# Minibinder substitutions against pyruvate formate-lyase-activating enzyme

The target is pyruvate formate-lyase-activating enzyme from Bacillota.

Target sequence: MQGRLHSIETMGLVDGPGIRTIFFLQGCPLRCAYCHNPDSQNMFSQKHISPEEVLKTASKYKAYYNRTGGGVTFSGGEPLLQGEFLVETLKLLKENGFNTAIDTSGYGDSKYYDDILKYTDVVLLDIKHFDSPGYKALTGKPMNGFYEFASKLDSFKGKVWIRHVMVPGLTDNETAINKLFHEIAPLAHIIEKIEVLPYHKMGLEKYEKLGMTYTMADVEEMNEDKAKYYENLLNSMLLEEKEEVLARKNII

Starting binder sequence: MKELTKKELEKFKELAKKIVKNEDTKEEWEEFKDAFIQYVAQAIEKYGDKFTKKELSKKLEKVVMQLSGIKDKGFVKYMVLKALKLL

Every structure and binding verdict here comes from a computed prediction, not a measurement.

## K33→T

Judge the binder's K33→T variant: does binding to the target drop?

Prediction: No, it climbs sharply. The starting binder cannot be placed reliably on the target, but this variant can. T33, in helix 2, makes no consistent contact, so the benefit may come from removing a long, charged side chain. This variant becomes the baseline, the best design so far, on which further substitutions are made.

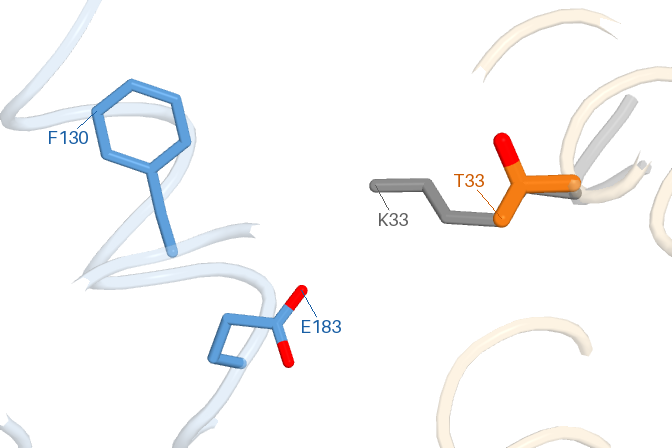
K33→T near target F130 and E183, with the old side chain gray, the new one orange and target residues blue. Only one of the repeated predictions is pictured each time, with dashes for its possible hydrogen bonds; the discussion ignores those that don't recur across predictions.

## D72→S

Plainly put, does D72→S help or harm binding?

Prediction: Neither, really. The binder's loop aspartate sits near the like-charged target E148, and serine replaces that pairing with a hydrogen bond. The chemistry looks better but brings no clear gain, so the baseline keeps D72.

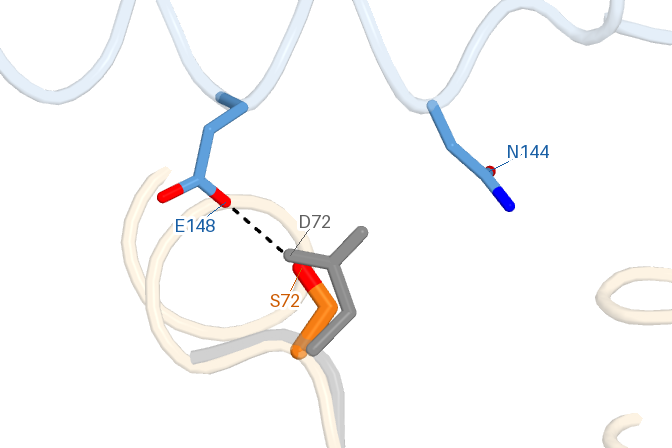
D72→S near target N144 and E148.

## K82→G + K85→Y

Relative to the baseline, would K82→G + K85→Y be expected to raise or lower binding?

Prediction: Lower it greatly, most likely. In binder helix 4, K82 forms a salt bridge with target E183 and K85 with target E241, and both rest against target P186. The variant has no dependable placement, plausibly because both charge pairs are gone.

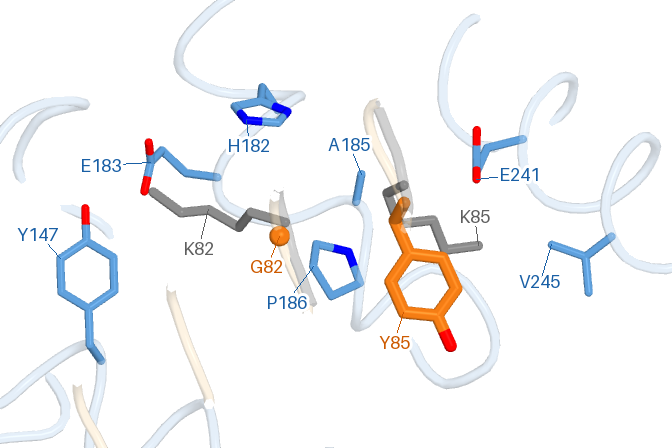
K85→Y + K82→G overlaid on the baseline pose, near target E183, P186 and E241.

## N22→W

Judge the N22→W variant: does binding drop?

Prediction: No, it climbs. The binder's loop asparagine packs only against target P142. Tryptophan keeps that contact and the backbone hydrogen bond to target K136, while also reaching target S132, M143, N144 and Y147. Its broad ring probably buries surface that asparagine leaves open. W22 joins the baseline, where binder D24 now hydrogen-bonds to target S132.

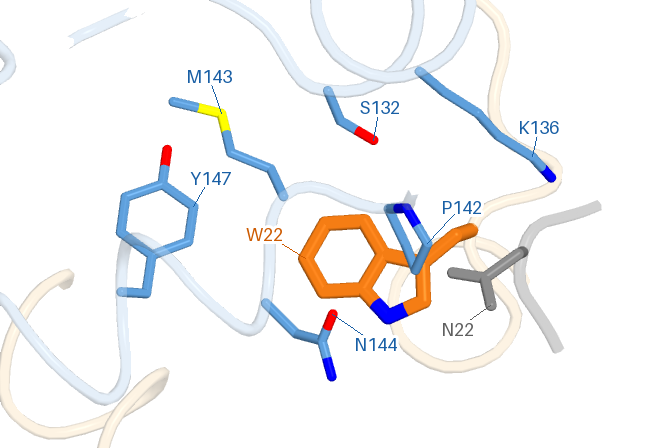
N22→W among target S132, K136, P142, M143, N144 and Y147.

## K77→F

Does K77→F help or harm binding?

Prediction: It harms it badly. K77, in binder helix 4, hydrogen-bonds to the backbone of target S151. Phenylalanine cannot, and instead lies against target D154, probably a poor partner for a nonpolar ring. Binder W22 also loses target Y147, and binder D24 loses its hydrogen bond. K77 stays.

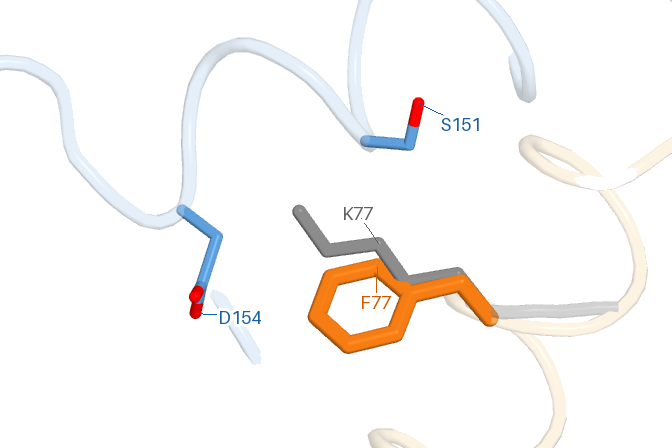
K77→F beside target S151 and D154.

## W29→L + Q42→D + K82→R + K85→Y

Would W29→L + Q42→D + K82→R + K85→Y be expected to raise or lower binding?

Prediction: Lower it, far below the baseline. W29, in binder helix 2, covers target D131, S132, P133 and Y147, while binder Q42 has no regular partner. The variant finds no convincing pose. Losing W29's ring or disturbing the lysines' salt bridges could be responsible, but the effects cannot be separated.

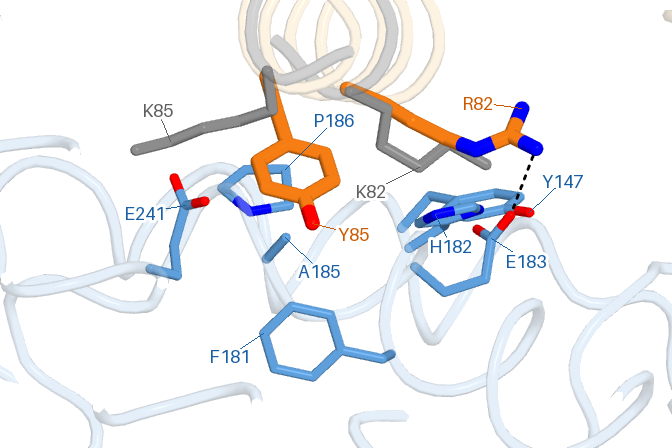
K82→R + K85→Y near target Y147, E183, P186 and E241.

## D24→K + K73→E

Judge D24→K + K73→E: does binding drop?

Prediction: Yes, steeply. In the baseline, the binder's loop residue D24 hydrogen-bonds to target S132, while its K73 has no lasting contact. With both charges reversed, placement becomes uncertain. D24→K is the likelier cause, since lysine's side chain cannot accept a hydrogen bond.

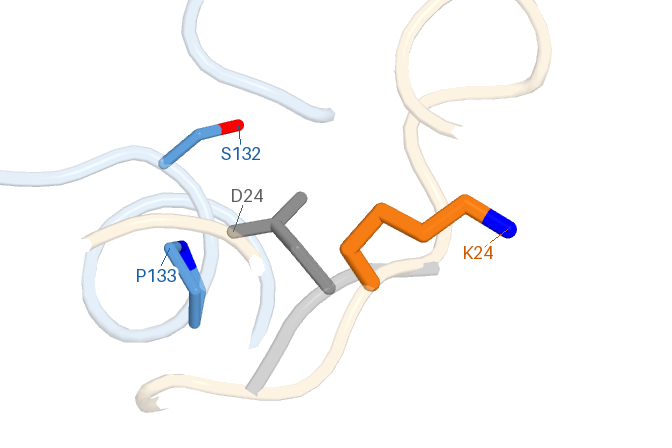
D24→K beside target S132 and P133.

## I37→T

In plain terms, does I37→T help or harm binding?

Prediction: It harms it. Neither side chain steadily touches the target, so contacts do not explain the loss. A smaller, more polar residue may weaken the binder's own packing around helix 2. I37 stays.

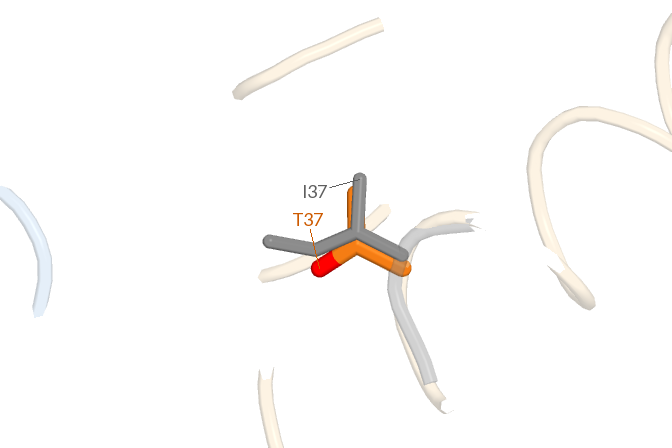
I37→T, with no target residue close enough to draw.

## K82→M + L86→T

Relative to the baseline, would K82→M + L86→T raise or lower binding?

Prediction: Lower it considerably, most likely. Methionine approximates binder K82's length but cannot reproduce its salt bridge to target E183. Threonine offers less nonpolar surface than binder L86, which leans on target H182. Either change may explain why no reliable pose remains.

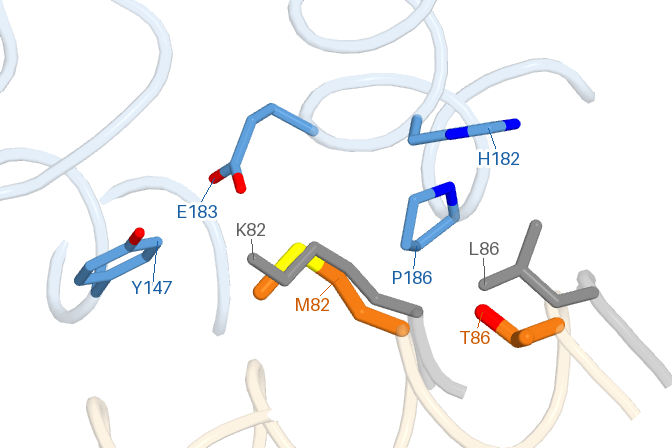
K82→M + L86→T near target Y147, H182, E183 and P186.

## D24→F + K26→Y + D72→P + G74→E

Judge D24→F + K26→Y + D72→P + G74→E: does binding drop?

Prediction: Yes, by a wide margin. The variant removes binder K26's charge from beside target K179, but also the aspartate that bonds to target S132. Binder D72 and G74 only graze the target, and proline's rigidity or glutamate's bulk may fit poorly there. With no trustworthy pose, the cause remains open.

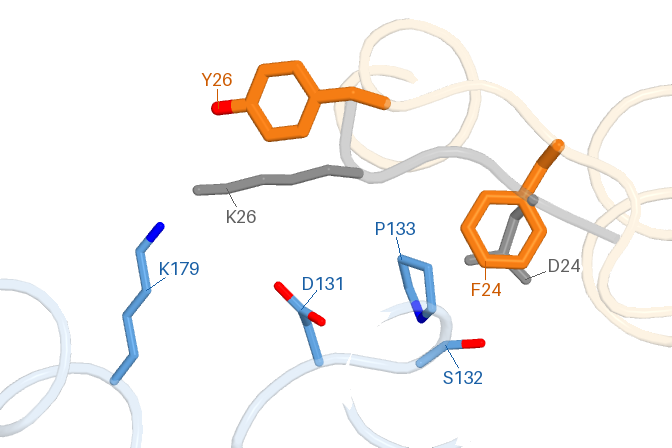
K26→Y + D24→F overlaid on the baseline pose, near target D131, S132, P133 and K179.

## A83→T

Does A83→T help or harm binding?

Prediction: It harms it. Both residues merely brush target H182, so the contacts offer no explanation. Threonine's branched side chain may suit binder helix 4 less well than alanine, which is retained.

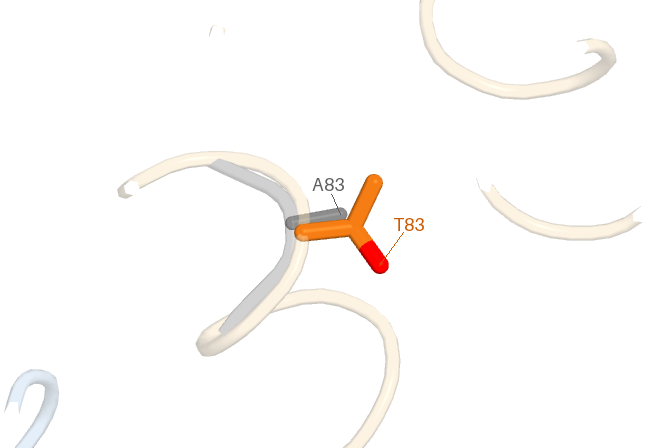
A83→T, with no target residue near enough to show.

## Y78→F + K82→F + K85→G + L86→R

Would Y78→F + K82→F + K85→G + L86→R be expected to raise or lower binding?

Prediction: Lower it drastically. Binder Y78 nestles among target Y147, A150, S151, P186 and L187 and hydrogen-bonds to the backbone of target E183. The variant removes its hydroxyl, both salt-bridging lysines and the leucine against target H182. It cannot be placed with confidence, probably because helix 4 gives up so much at once.

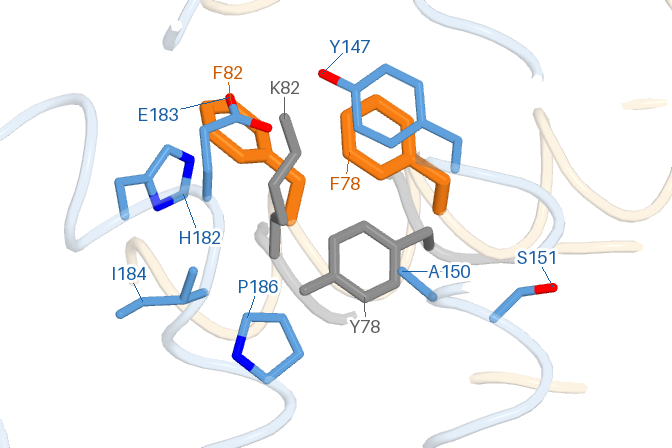
Y78→F + K82→F overlaid on the baseline pose, near target Y147, A150, E183 and P186.

## A35→L + S57→K + G74→S + K85→R

Judge A35→L + S57→K + G74→S + K85→R: does binding drop?

Prediction: No, it climbs. Where glycine hardly reaches the target, binder S74 packs against target E148 and hydrogen-bonds to target S151. Binder R85 preserves the salt bridge to target E241 and adds packing there, despite approaching the positive target R248. Binder positions 35 and 57 make no consistent contact before or after. S74 and R85 thus seem the likelier contributors, though neither is isolated. All four substitutions enter the baseline.

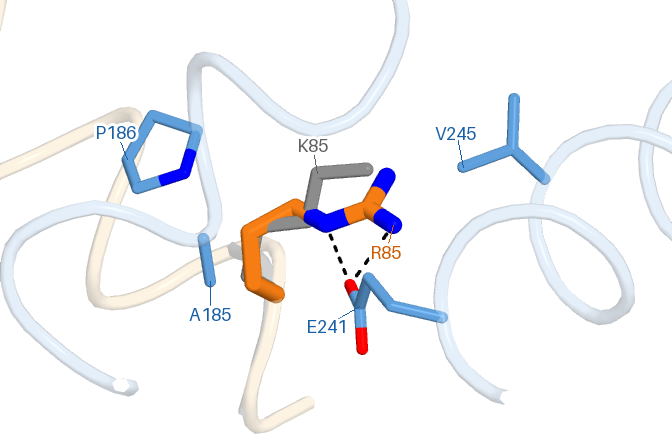
K85→R near target A185, P186, E241 and V245.

## W22→N

Plainly put, does W22→N help or harm binding?

Prediction: It harms it greatly. Asparagine retains the backbone bond to target K136 and contact with target P142, but surrenders the rest of the ring's packing. Binder D24's hydrogen bond disappears too. This reversal supports the value of W22, which stays.

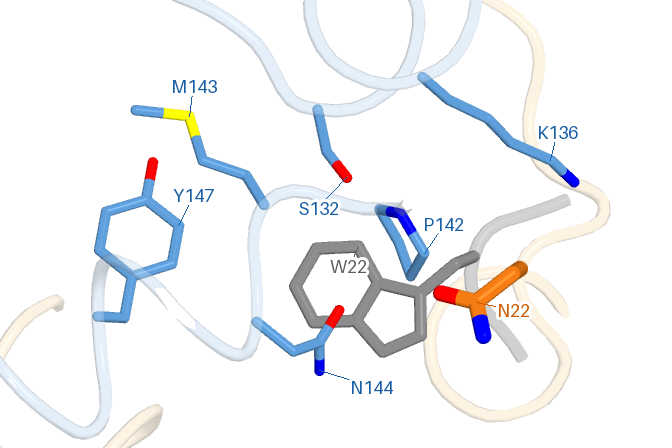
W22→N among target S132, K136, P142, M143, N144 and Y147.

## D24→E + W29→L + K82→R + R85→Y

Relative to the baseline, would D24→E + W29→L + K82→R + R85→Y raise or lower binding?

Prediction: Lower it sharply, most likely. Binder positions 24 and 82 keep their charges but change reach, position 29 loses its ring, and position 85 loses the charge paired with target E241. No credible pose emerges, and any of these changes could contribute.

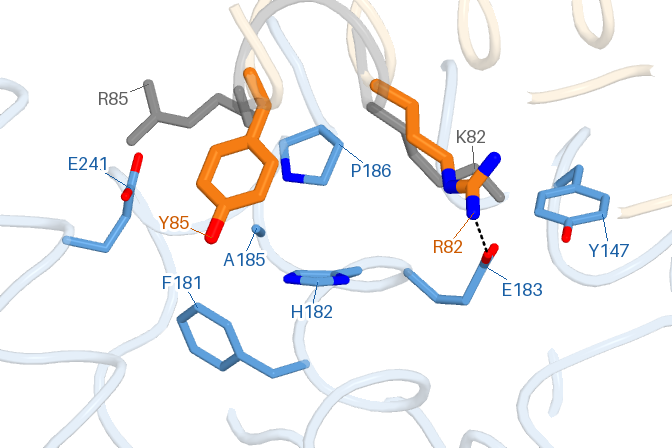
R85→Y + K82→R near target Y147, E183, P186 and E241.

## S68→T + K73→E

Judge S68→T + K73→E: does binding drop?

Prediction: No, it climbs. Neither binder position, in helices 3 and 4 respectively, holds a target contact before or after. Binder K82 even loses its hydrogen bond to target Y147 and its packing against target H182, so the contacts leave the gain unexplained. Both substitutions join the baseline, and the tolerance of E73 here further implicates D24→K in the earlier double charge reversal.

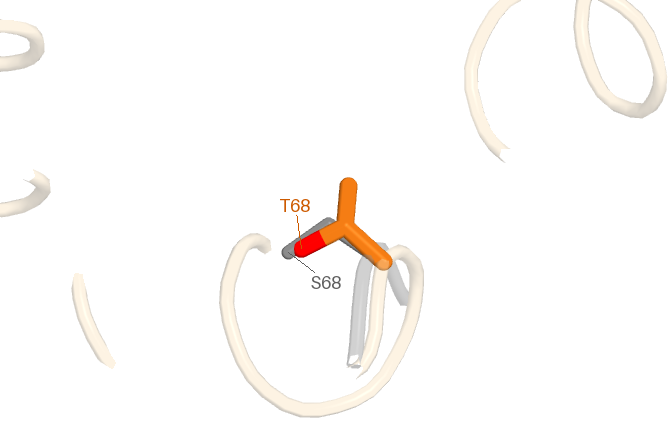
S68→T, with no target residue close enough to draw.

## K26→F + R85→W

Does K26→F + R85→W help or harm binding?

Prediction: It harms it. Binder F26 removes a like charge near target K179 and rests on target D131. Binder W85 packs against target F181, H182, A185 and E241, but leaves target P186 and trades the salt bridge for a hydrogen bond. The added packing may not repay the lost charge pair. The baseline stands.

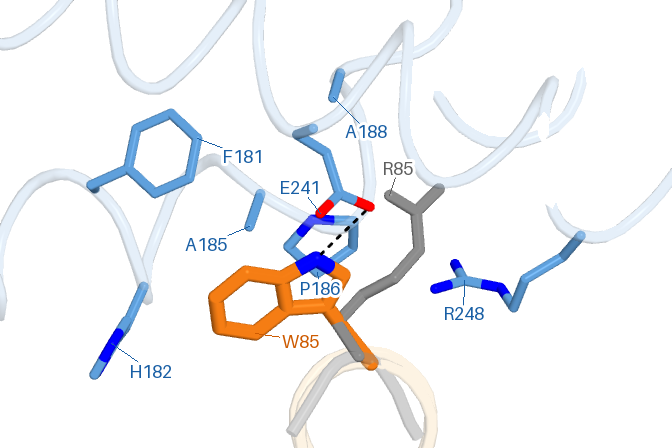
R85→W near target F181, H182, A185, P186 and E241.

## W29→Y + S74→G + L81→F + R85→Y

Would W29→Y + S74→G + L81→F + R85→Y be expected to raise or lower binding?

Prediction: Lower it greatly. Binder Y29 hydrogen-bonds to target Y147 instead of packing against it, and binder G74 loses the bond to target S151. Binder F81 and Y85 newly reach target L187 and V245 respectively, but the salt bridge to target E241 is gone. Binder W22 and D24 also lose contacts, suggesting that the combination disturbs the wider fit. None of these substitutions is kept.

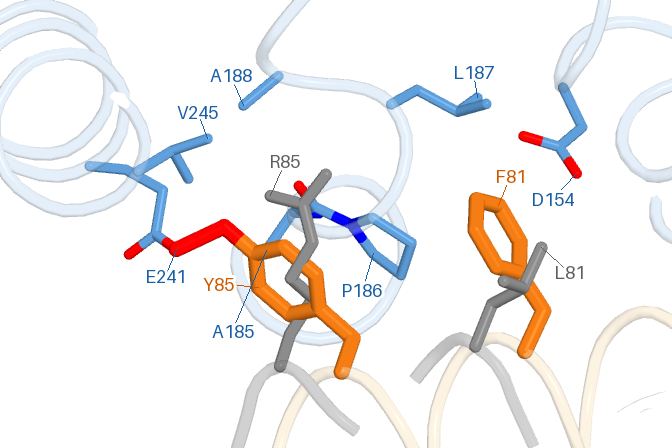
R85→Y + L81→F near target D154, P186, L187, E241 and V245.

## The final design and what the target favors

The best design carries N22→W + K33→T + A35→L + S57→K + S68→T + K73→E + G74→S + K85→R. It has a confidently modelled interface and far better predicted binding than the start.

Final binder sequence: MKELTKKELEKFKELAKKIVKWEDTKEEWEEFTDLFIQYVAQAIEKYGDKFTKKELKKKLEKVVMQLTGIKDESFVKYMVLKALRLL

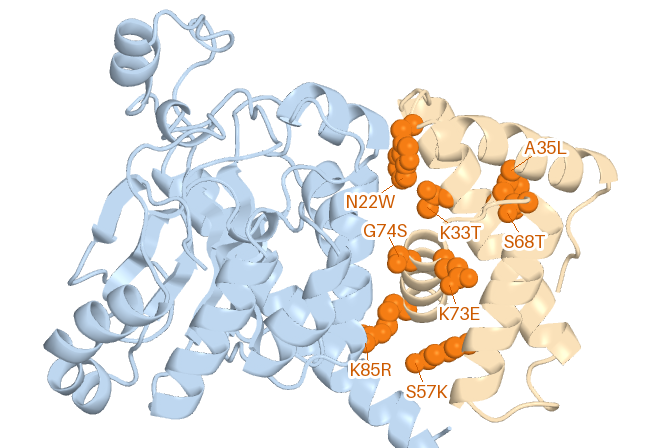
The final complex, with the target pale blue, the binder pale orange and side chains that differ from the start as orange spheres.

The predictions favor broad aromatic side chains, binder W22 and W29, on the target surface around S132 and Y147, with the clearest evidence for W22. Nearby, binder D24 hydrogen-bonds to target S132, and binder E30 pairs with target K179.

Along binder helix 4, they favor a small polar S74 and a lysine at 77, both bonding to target S151. Binder F75, Y78, L81 and L86 supply aromatic and nonpolar packing, while the positive K82 and R85 meet target E183 and E241. The evidence for those charges comes from combined substitutions.

Outside the direct contacts, the predictions prefer threonine to lysine at binder position 33, yet disfavor threonine at 37 and 83. They also argue against phenylalanine at 77, a return to asparagine at 22, and combinations that replace D24, W29 or K82 or remove the charge at 85, even when an aromatic replacement touches more of the target.